Target, a sulfurtransferase TusA family protein from Bacillota: MSKKIDCLGDFCPIPLLKAEQEYKKIKNGEKFTIITDLSCATSNIRSAFKDEKCIIEDEEEMPGIWKITIKKL

Starting antibody Fv: VH: EVQLQQSGPELEKPGASVKISCKASGYTFTDYLMNWVKQSNGKSLEWIGNILIAEDYTSYNQKFKGRATLTVDKSSSTAYMQLKSLTSEDSAVYYCARMATTESSLDYWGQGTTLTVSS VL: DIQMTQSPASLSASVGETVTITCRASKNVDNVLAWYQQKQGKSPQLLVYNANILGEGVPSRFSGSGSGTQFSLKINSLQPEDFGSYYCQHLFIFPLTFGGGTKLEIK

Predicted starting complex, target first:
């Protein structure tokens, strides 16, 4: 299964920073998931990865907790 | 009692490199990010980049990428910014500034380091 | 990059007046905006983060408001120590850009 990165309690732009760090480490076809309680994280991650060859899926796992999965293509 | 103490003024010639230090005290150094900011003509502020200290992970403003290098020495709680291939446009005051992962702000700033680049 | 446009560039006011400084982002930055004060010859100091939360020790005469692309810093009942320069900065996405600044001078 893909790596999960715990960003609970982190404010912008920290979830994005951690996502960018992990994205550089993974290979094509691999994925990771950001766990966050920050609602702006989804929008700033999607904006930052807009031009990347990747798939981004987000899900509110429970009220106030989001999972953002990024798969490098 | 958070303090960021920067190294003293620098005078350099075009083409040289400079390395500015920022020593932190009064908090757990590795729990934060360190940012670097350039102030030109006592007015314009430009974000150079930051480093997530615990992970040694750097993010740069594209304007400075390739010329600026951000590093840390965790044992001495000191952050460094190196700037190479200097021009007169690099003459400015350079600040280090702390950022928490739980607040979106630069909450404490160093006193600034003046860099003068002249032929 | 997200540009931050600050207005006015300079402002003259008397002690006791109320002033408002504005900051416009070229793209949405949610509420991820900070305000800093810089007195002559000194480092910037945090006033407001997340658009409307006062930094520690900041007097209640300062207040921030706004979201998205439009933000304001209001200073009620100006004091002599409030004169100086004010900057906004977004921290939504890299690069973390600043506004051009507003110089607040005593009239």
């Amino acid at each position: 299964m893909s790596k999960k990165i715990d960003c609970l309690g982190d404010f912008c732009p920290i979830p994005l920073l951690k996502a960018e760090q992990e994205y550089k480490k993974i290979k094509n076809g691999e994925k990771f998931t950001i766990i966050t309680d920050l609602s702006c994280a989804t929008s700033n991650i999607r904006s930052a990865f807009k031009d990347e060859k990747c798939i981004i899926e987000d899900e509110e796992e429970m009220p106030g907790i989001w999972k953002i999965t990024i798969k490098k293509l | 009692e958070v303090q960021l103490q920067q190294s003293g003024p620098e005078l350099e010639k075009p083409g040289a490199s400079v390395k500015i230090s920022c020593k932190a005290s009064g908090y757990t150094f590795t729990d934060y990010l360190m940012n670097w900011v350039k102030q030109s003509n006592g007015k314009s502020l430009e974000w150079i980049g930051n480093i997530l200290i615990a992970e040694d992970y750097t993010s740069y403003n594209q304007k400075f990428k390739g010329r600026a290098t951000l590093t840390v020495d965790k044992s001495s709680s000191t952050a460094y910014m190196q700037l190479k291939s200097l021009t007169s446009e690099d003459s400015a005051v350079y600040y280090c500034a702390r950022m928490a992962t739980t607040e979106s702000s630069l909450d404490y700033w160093g006193q600034g380091t003046t860099l003068t680049v002249s032929s | 990059d997200i540009q931050m446009t600050q207005s006015p560039a300079s402002l003259s006011a008397s002690v006791g007046e109320t002033v408002t400084i504005t900051c416009r982002a070229s793209k949405n930055v949610d509420n991820v905006l900070a305000w800093y004060q810089q007195k002559q010859g000194k480092s910037p100091q945090l006033l407001v983060y997340n658009a409307n939360i006062l930094g520690e020790g900041v007097p209640s005469r300062f207040s921030g408001s706004g979201s998205g692309t439009q933000f304001s810093l209001k200073i009620n009942s100006l004091q002599p120590e409030d004169f100086g320069s004010y900057y906004c900065q977004h921290l939504f996405i890299f690069p973390l850009t600043f506004g051009g600044g507003t110089k607040l001078e005593i009239k």

The site combines a target loop, Gly9 to Pro13, with helical surfaces from Ile14 to Lys24 and Cys40 to Ala48. Antibody residues carry H: for the heavy chain or L: for the light, numbered sequentially along each, and unprefixed residues are the target's. Every structure and outcome here is predicted, not measured. Each mutant is built on and compared with the parent, the best design so far.

H:Thr101 touches Ile14 and shares a backbone hydrogen bond with Phe11. L:Asp30 contacts Cys40, L:Phe92 rests on Asn44 and bonds to it through its backbone, and L:Ile93 meets Leu16, Ser47 and Ala48. With H:threonine 101 to tyrosine, L:aspartate 30 to lysine, L:phenylalanine 92 to leucine and L:isoleucine 93 to leucine, would the predicted hold be firmer?

No, it is far weaker. The mutant finds no reliable placement on the target. Tyrosine may crowd the close backbone pairing, but no single mutation can be blamed.

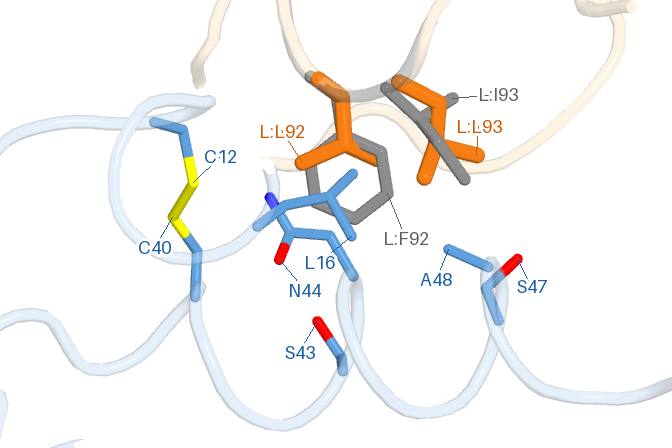
L:Phenylalanine 92 to leucine and L:isoleucine 93 to leucine are overlaid on the parent's pose near Leu16, Asn44 and Ser47, with old side chains gray, new ones orange and target residues blue. Here and below, any dashes link polar atoms that lie close in one sampled model; the text counts only contacts that most of the models share.

H:Thr58, in CDR-H2, makes no lasting target contact. Is H:threonine 58 to leucine predicted to be affinity-enhancing, affinity-reducing or neutral?

Affinity-enhancing, by a large margin, and it becomes the parent. The backbone of H:Leu58 hydrogen-bonds to Gln21, while H:Tyr57 gains Lys18, H:Met99 gains Pro13 and L:Phe94 gains Leu16. Since the new bond does not use the side chain, leucine probably helps indirectly by reseating the loop.

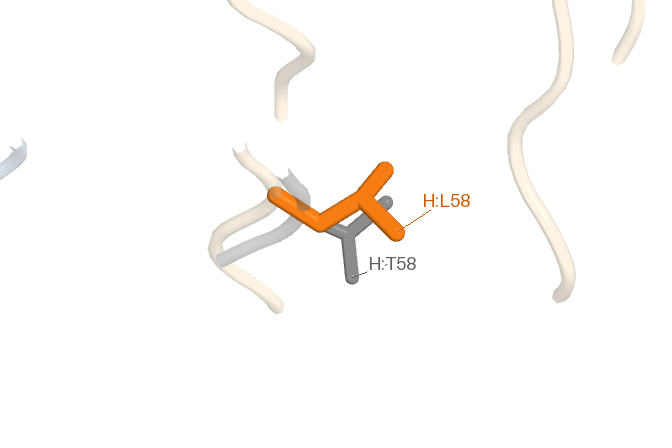
H:Threonine 58 to leucine is shown with no target residue near enough to draw.

H:Tyr57 now lies against Leu17, Lys18 and Gln21, while H:Thr102 grazes Gly9 and Phe11. May I ask whether H:tyrosine 57 to valine with H:threonine 102 to valine reduces the modelled hold?

Yes, greatly, and no dependable pose emerges. Valine may be too short to cover the helix from H:57, or H:102 may need its hydroxyl.

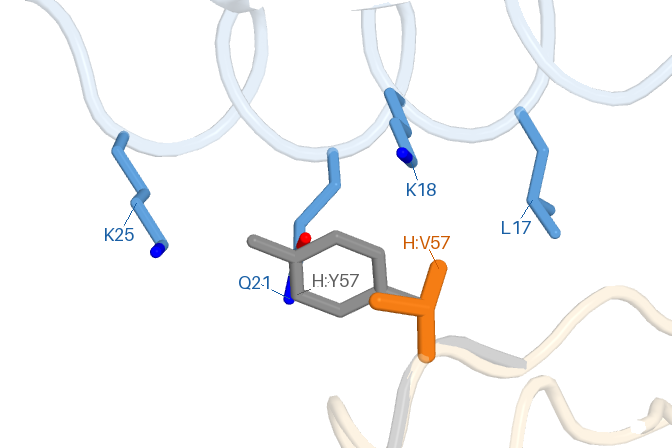
H:Tyrosine 57 to valine appears beside Leu17, Lys18 and Gln21.

L:Phe92 both leans on Asn44 and hydrogen-bonds to it. Does L:phenylalanine 92 to serine reduce predicted binding?

Yes, it does. Serine only brushes Cys12, Pro13 and Asn44, and the backbone bond disappears. The ring likely fills space and steadies that bond in a way a small polar group cannot.

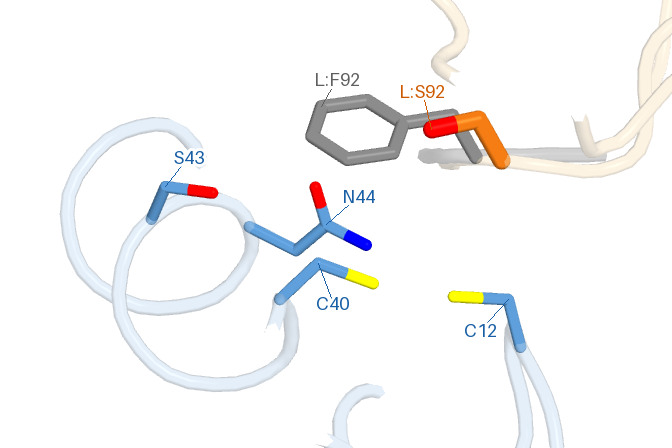
L:Phenylalanine 92 to serine appears with Cys12, Cys40, Ser43 and Asn44.

H:Leu52 touches Leu17, H:Ser104 bonds to the Cys12 backbone, L:Asp30 meets Cys40 and L:Phe92 holds Asn44. Are H:leucine 52 to phenylalanine, H:serine 104 to threonine, L:aspartate 30 to asparagine and L:phenylalanine 92 to histidine together a predicted upgrade?

No, they are a steep downgrade, leaving the pose uncertain. Each swap looks conservative, but together they disturb contacts across the site, and their effects cannot be separated.

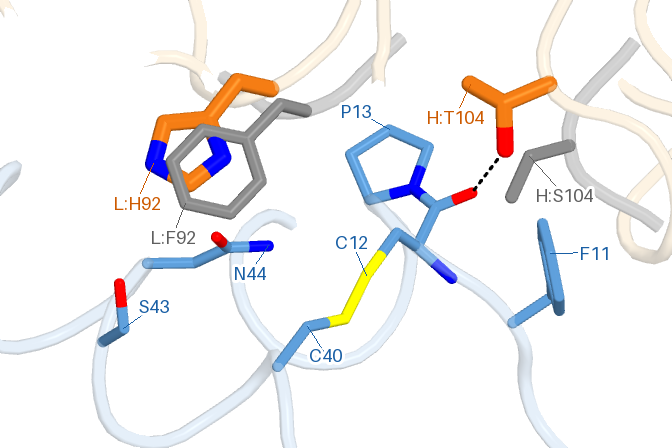
L:Phenylalanine 92 to histidine and H:serine 104 to threonine appear near Phe11, Cys12 and Asn44.

H:Leu52 sits on Leu17, and L:Val32 on Cys12. Would H:leucine 52 to phenylalanine with L:valine 32 to leucine strengthen the computed grip?

No, it weakens it sharply. H:Phe52 hardly reaches Leu17 or Lys18. L:Leu32 keeps Cys12, but nearby contacts shuffle, with L:Asp30 trading Cys40 for a hydrogen bond to Ser43. Both mutants with H:Phe52 fare badly, suggesting the ring fits poorly, though it is never tested alone.

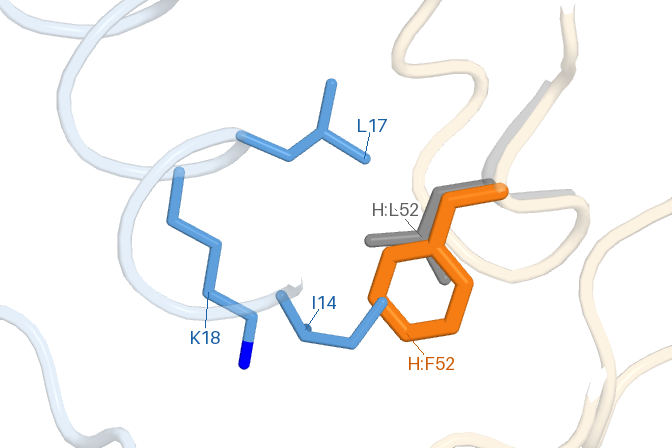
H:Leucine 52 to phenylalanine appears beside Ile14, Leu17 and Lys18.

H:Tyr57 covers Leu17, Lys18 and Gln21, H:Met99 touches Pro13, L:Phe92 holds Asn44, and L:Ile93 spans Leu16, Ser47 and Ala48. With H:tyrosine 57 to leucine, H:methionine 99 to isoleucine, L:phenylalanine 92 to tryptophan and L:isoleucine 93 to alanine, would the modelled hold be firmer?

No, less firm. H:Leu57 keeps its partners, H:Ile99 moves to Phe11, and L:Trp92 adds Cys40 and Ser43. However, L:Ala93 abandons its helical patch, and H:Leu58 loses its bond to Gln21. Such losses may outweigh a new salt bridge between H:Glu55 and Lys18.

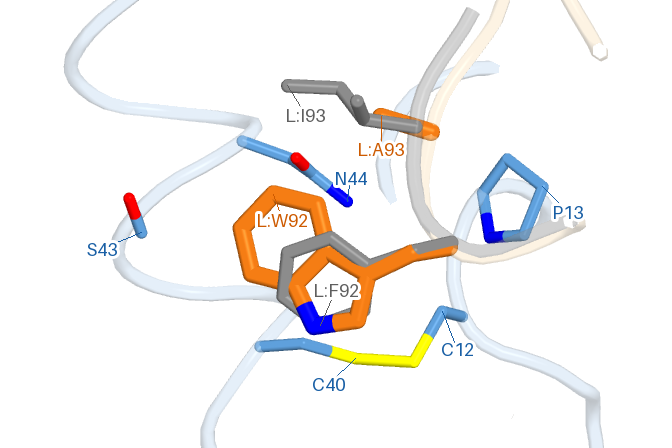
L:Phenylalanine 92 to tryptophan and L:isoleucine 93 to alanine appear near Pro13, Cys40 and Asn44, with the parent overlaid on the new pose.

L:Phe92 still holds Asn44. How does L:phenylalanine 92 to leucine alone classify for predicted affinity: enhancing, reducing or neutral?

Affinity-reducing. Leucine touches Asn44 without the backbone bond, L:Ile93 loses Ser47 and Ala48, and L:Asp30 loses Cys40. Hydrophobicity alone seems insufficient, and the ring's shape may position its neighbours.

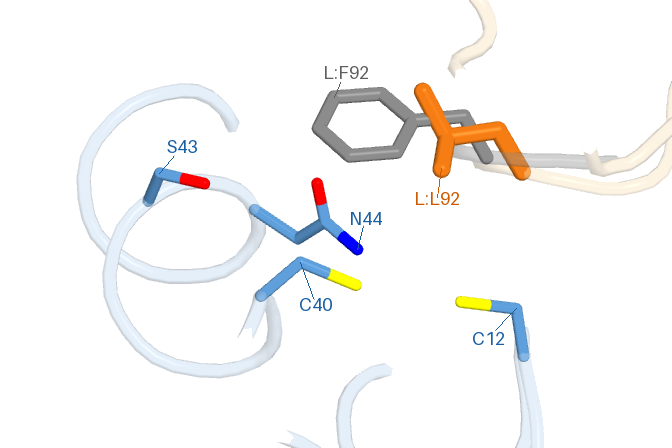
L:Phenylalanine 92 to leucine appears with Cys12, Cys40, Ser43 and Asn44.

H:Ala54 has no regular partner and H:Thr102 skims Gly9 and Phe11. H:Tyr57 covers Leu17, Lys18 and Gln21, and L:Ile93 covers Leu16, Ser47 and Ala48. If you don't mind my asking, do H:alanine 54 to glutamate, H:tyrosine 57 to leucine, H:threonine 102 to serine and L:isoleucine 93 to leucine reduce the predicted hold?

No, it is about unchanged, and the parent stays. H:Glu54 remains unengaged, H:Leu57 and H:Ser102 keep the old contacts, and L:Leu93 exchanges Leu16 for Asn44. H:Glu55 pairs with Lys18, while L:Asp30 leaves Cys40. Coverage is largely preserved, which may explain the tie.

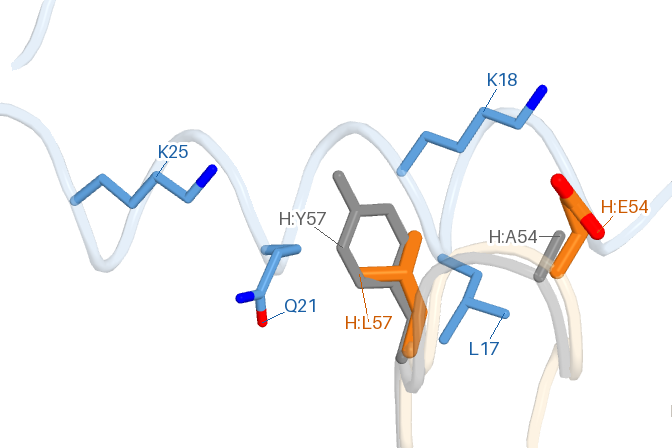
H:Tyrosine 57 to leucine and H:alanine 54 to glutamate appear with Leu17, Lys18 and Gln21.

L:Asn50 lightly touches Phe11, as L:Leu91 does Cys12 and Pro13. Does L:asparagine 50 to leucine with L:leucine 91 to tyrosine reduce computed binding?

Yes, it does. Both new side chains press on Phe11, but H:Met99 loses Pro13, L:Asp30 loses Cys40 and L:Ile93 loses Ser47. Extra bulk around the target loop may displace the binder.

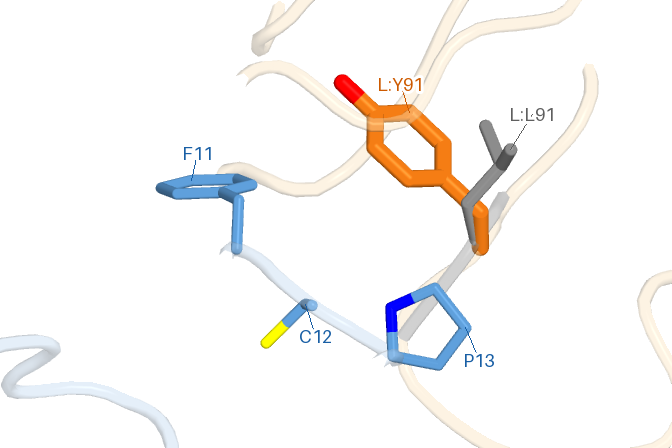
L:Leucine 91 to tyrosine appears beside Phe11, Cys12 and Pro13.

L:Asn50 just reaches Phe11, and L:Ile93 meets Leu16, Ser47 and Ala48. Is L:asparagine 50 to glutamine with L:isoleucine 93 to leucine a predicted upgrade?

Yes, and this mutant becomes the parent. L:Gln50 settles against Phe11 and L:Leu93 against Asn44, Ser47 and Ala48, though L:Leu96 eases off Pro13. Glutamine plausibly adds reach while staying polar, but neither mutation is isolated.

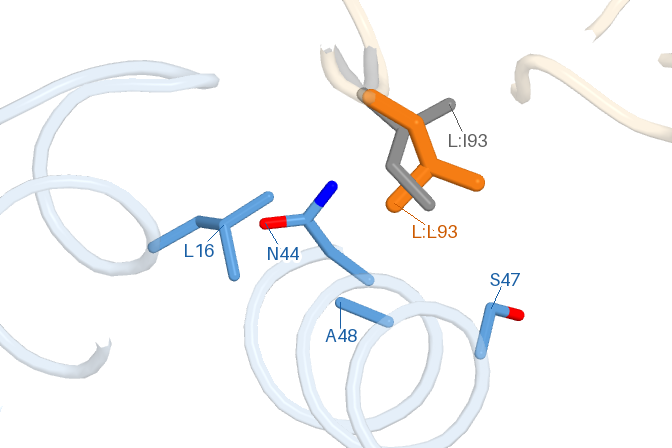
L:Isoleucine 93 to leucine appears with Leu16, Asn44, Ser47 and Ala48.

L:Leu91 makes only glancing contact with Cys12 and Pro13. Would L:leucine 91 to isoleucine strengthen the modelled grip?

No, it weakens it. Isoleucine packs against Pro13 and L:Phe92 gains Cys40, while H:Met99 loses Pro13. These contacts do not clearly explain the drop, though branching next to the backbone may strain CDR-L3.

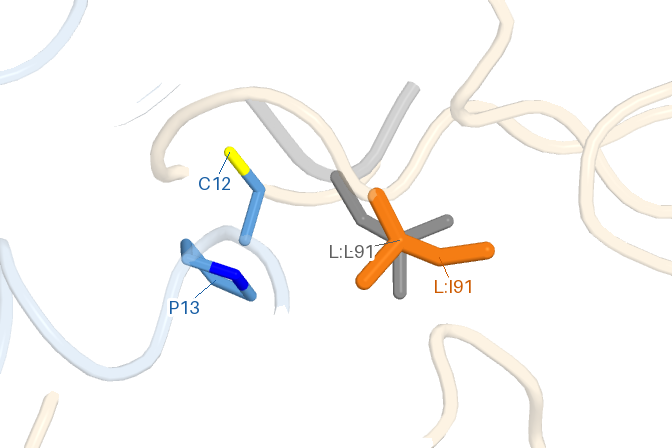
L:Leucine 91 to isoleucine appears beside Cys12 and Pro13.

L:Leu93 rests on Asn44, Ser47 and Ala48, and L:Leu96 skims Pro13. With L:leucine 93 to tyrosine and L:leucine 96 to phenylalanine, would the predicted hold be firmer?

No, far less firm. L:Tyr93 shifts to Leu16 and Ala48, and L:Phe96 takes Pro13. Meanwhile H:Met99 loses Pro13 and L:Phe94 loses Leu16. The two added rings may overfill this region.

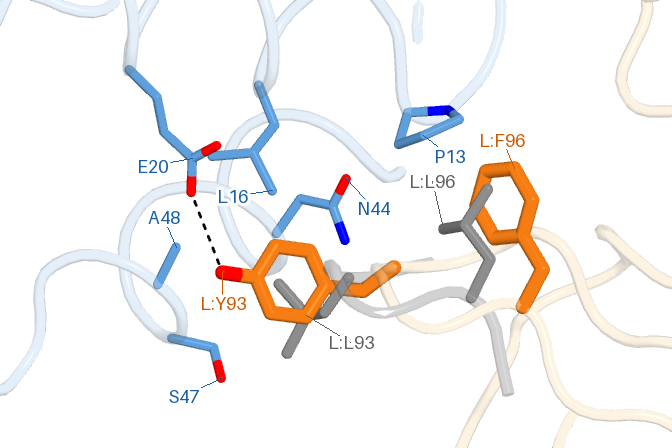
L:Leucine 93 to tyrosine and L:leucine 96 to phenylalanine appear near Pro13, Leu16 and Ala48.

H:Tyr57 lies across Leu17, Lys18 and Gln21. Is H:tyrosine 57 to isoleucine expected to enhance affinity, reduce it or be neutral?

Neutral, so the parent stays. Isoleucine keeps the same partners, and H:Glu55 forms its salt bridge with Lys18. A sufficiently large aliphatic side chain apparently substitutes for the ring.

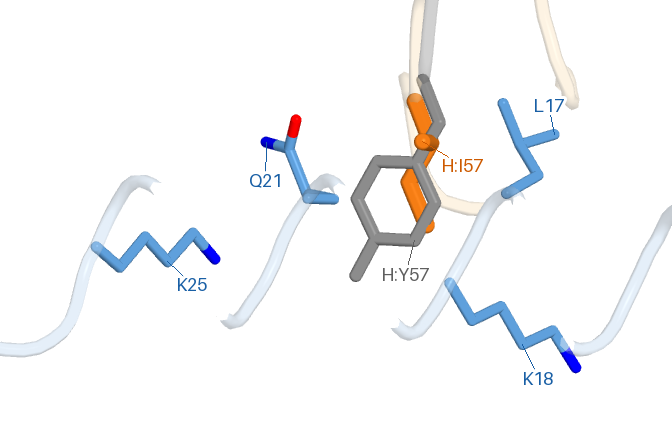
H:Tyrosine 57 to isoleucine appears with Leu17, Lys18 and Gln21.

H:Met34 and H:Leu106 have no lasting target contacts, H:Glu103 grazes Phe11, and H:Tyr57 covers the same helix. Might I ask whether H:methionine 34 to isoleucine, H:tyrosine 57 to isoleucine, H:glutamate 103 to arginine and H:leucine 106 to phenylalanine reduce the predicted hold?

No, it becomes firmer, and all four are kept. The mutated positions retain their contacts or lack of them, H:Glu55 pairs with Lys18, and H:Met99 loses Pro13. Because H:Ile57 alone is neutral, the gain probably involves the other three, perhaps through internal packing or charge. The contacts do not explain it.

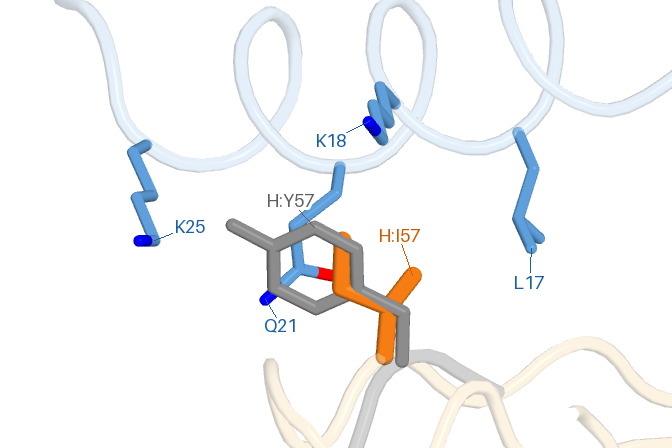
H:Tyrosine 57 to isoleucine is drawn beside Leu17, Lys18 and Gln21.

This mutant is the best design overall, with a confidently modelled interface and far better predicted binding than the start. It carries H:Ile34, H:Ile57, H:Leu58, H:Arg103, H:Phe106, L:Gln50 and L:Leu93.

Final sequence: VH: EVQLQQSGPELEKPGASVKISCKASGYTFTDYLINWVKQSNGKSLEWIGNILIAEDILSYNQKFKGRATLTVDKSSSTAYMQLKSLTSEDSAVYYCARMATTRSSFDYWGQGTTLTVSS VL: DIQMTQSPASLSASVGETVTITCRASKNVDNVLAWYQQKQGKSPQLLVYQANILGEGVPSRFSGSGSGTQFSLKINSLQPEDFGSYYCQHLFLFPLTFGGGTKLEIK

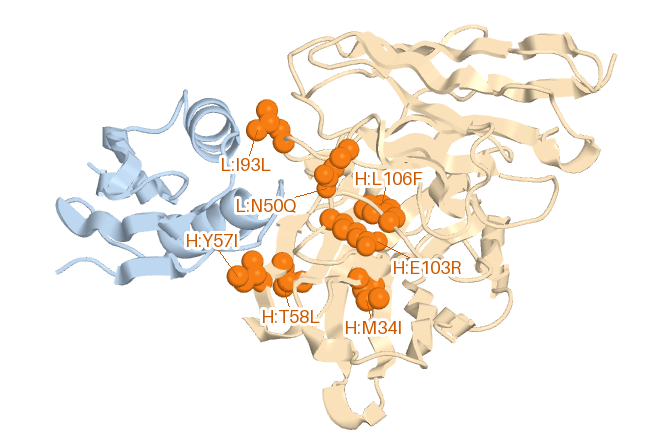
The whole final complex shows the target in pale blue and the binder in pale orange, with side chains that differ from the start as orange spheres.

What does this target want from a binder? On the first helix, the predictions favor hydrophobic cover: H:Leu33 on Ile14, H:Leu52 on Leu17, isoleucine, leucine or tyrosine at H:57, and L:Phe94 across Pro13, Leu16 and Leu17. H:Leu58 appears to support this indirectly, and acidic H:Glu55 complements Lys18, although H:Lys65 remains near the like-charged Lys24.

At the target loop, the favored design uses small polar H:Thr101 and H:Ser104 to bond to the backbone, with L:Val32 on Cys12 and L:Gln50 on Phe11. On the second helix, it uses the ring of L:Phe92 at Asn44 and aliphatic L:Leu93 at Ser47 and Ala48.

The predictions disfavor serine or leucine at L:92 and isoleucine at L:91. Less certainly, since these occur only in combinations, they disfavor valine at H:57, alanine at L:93, and new rings at H:52, L:91, L:93 or L:96.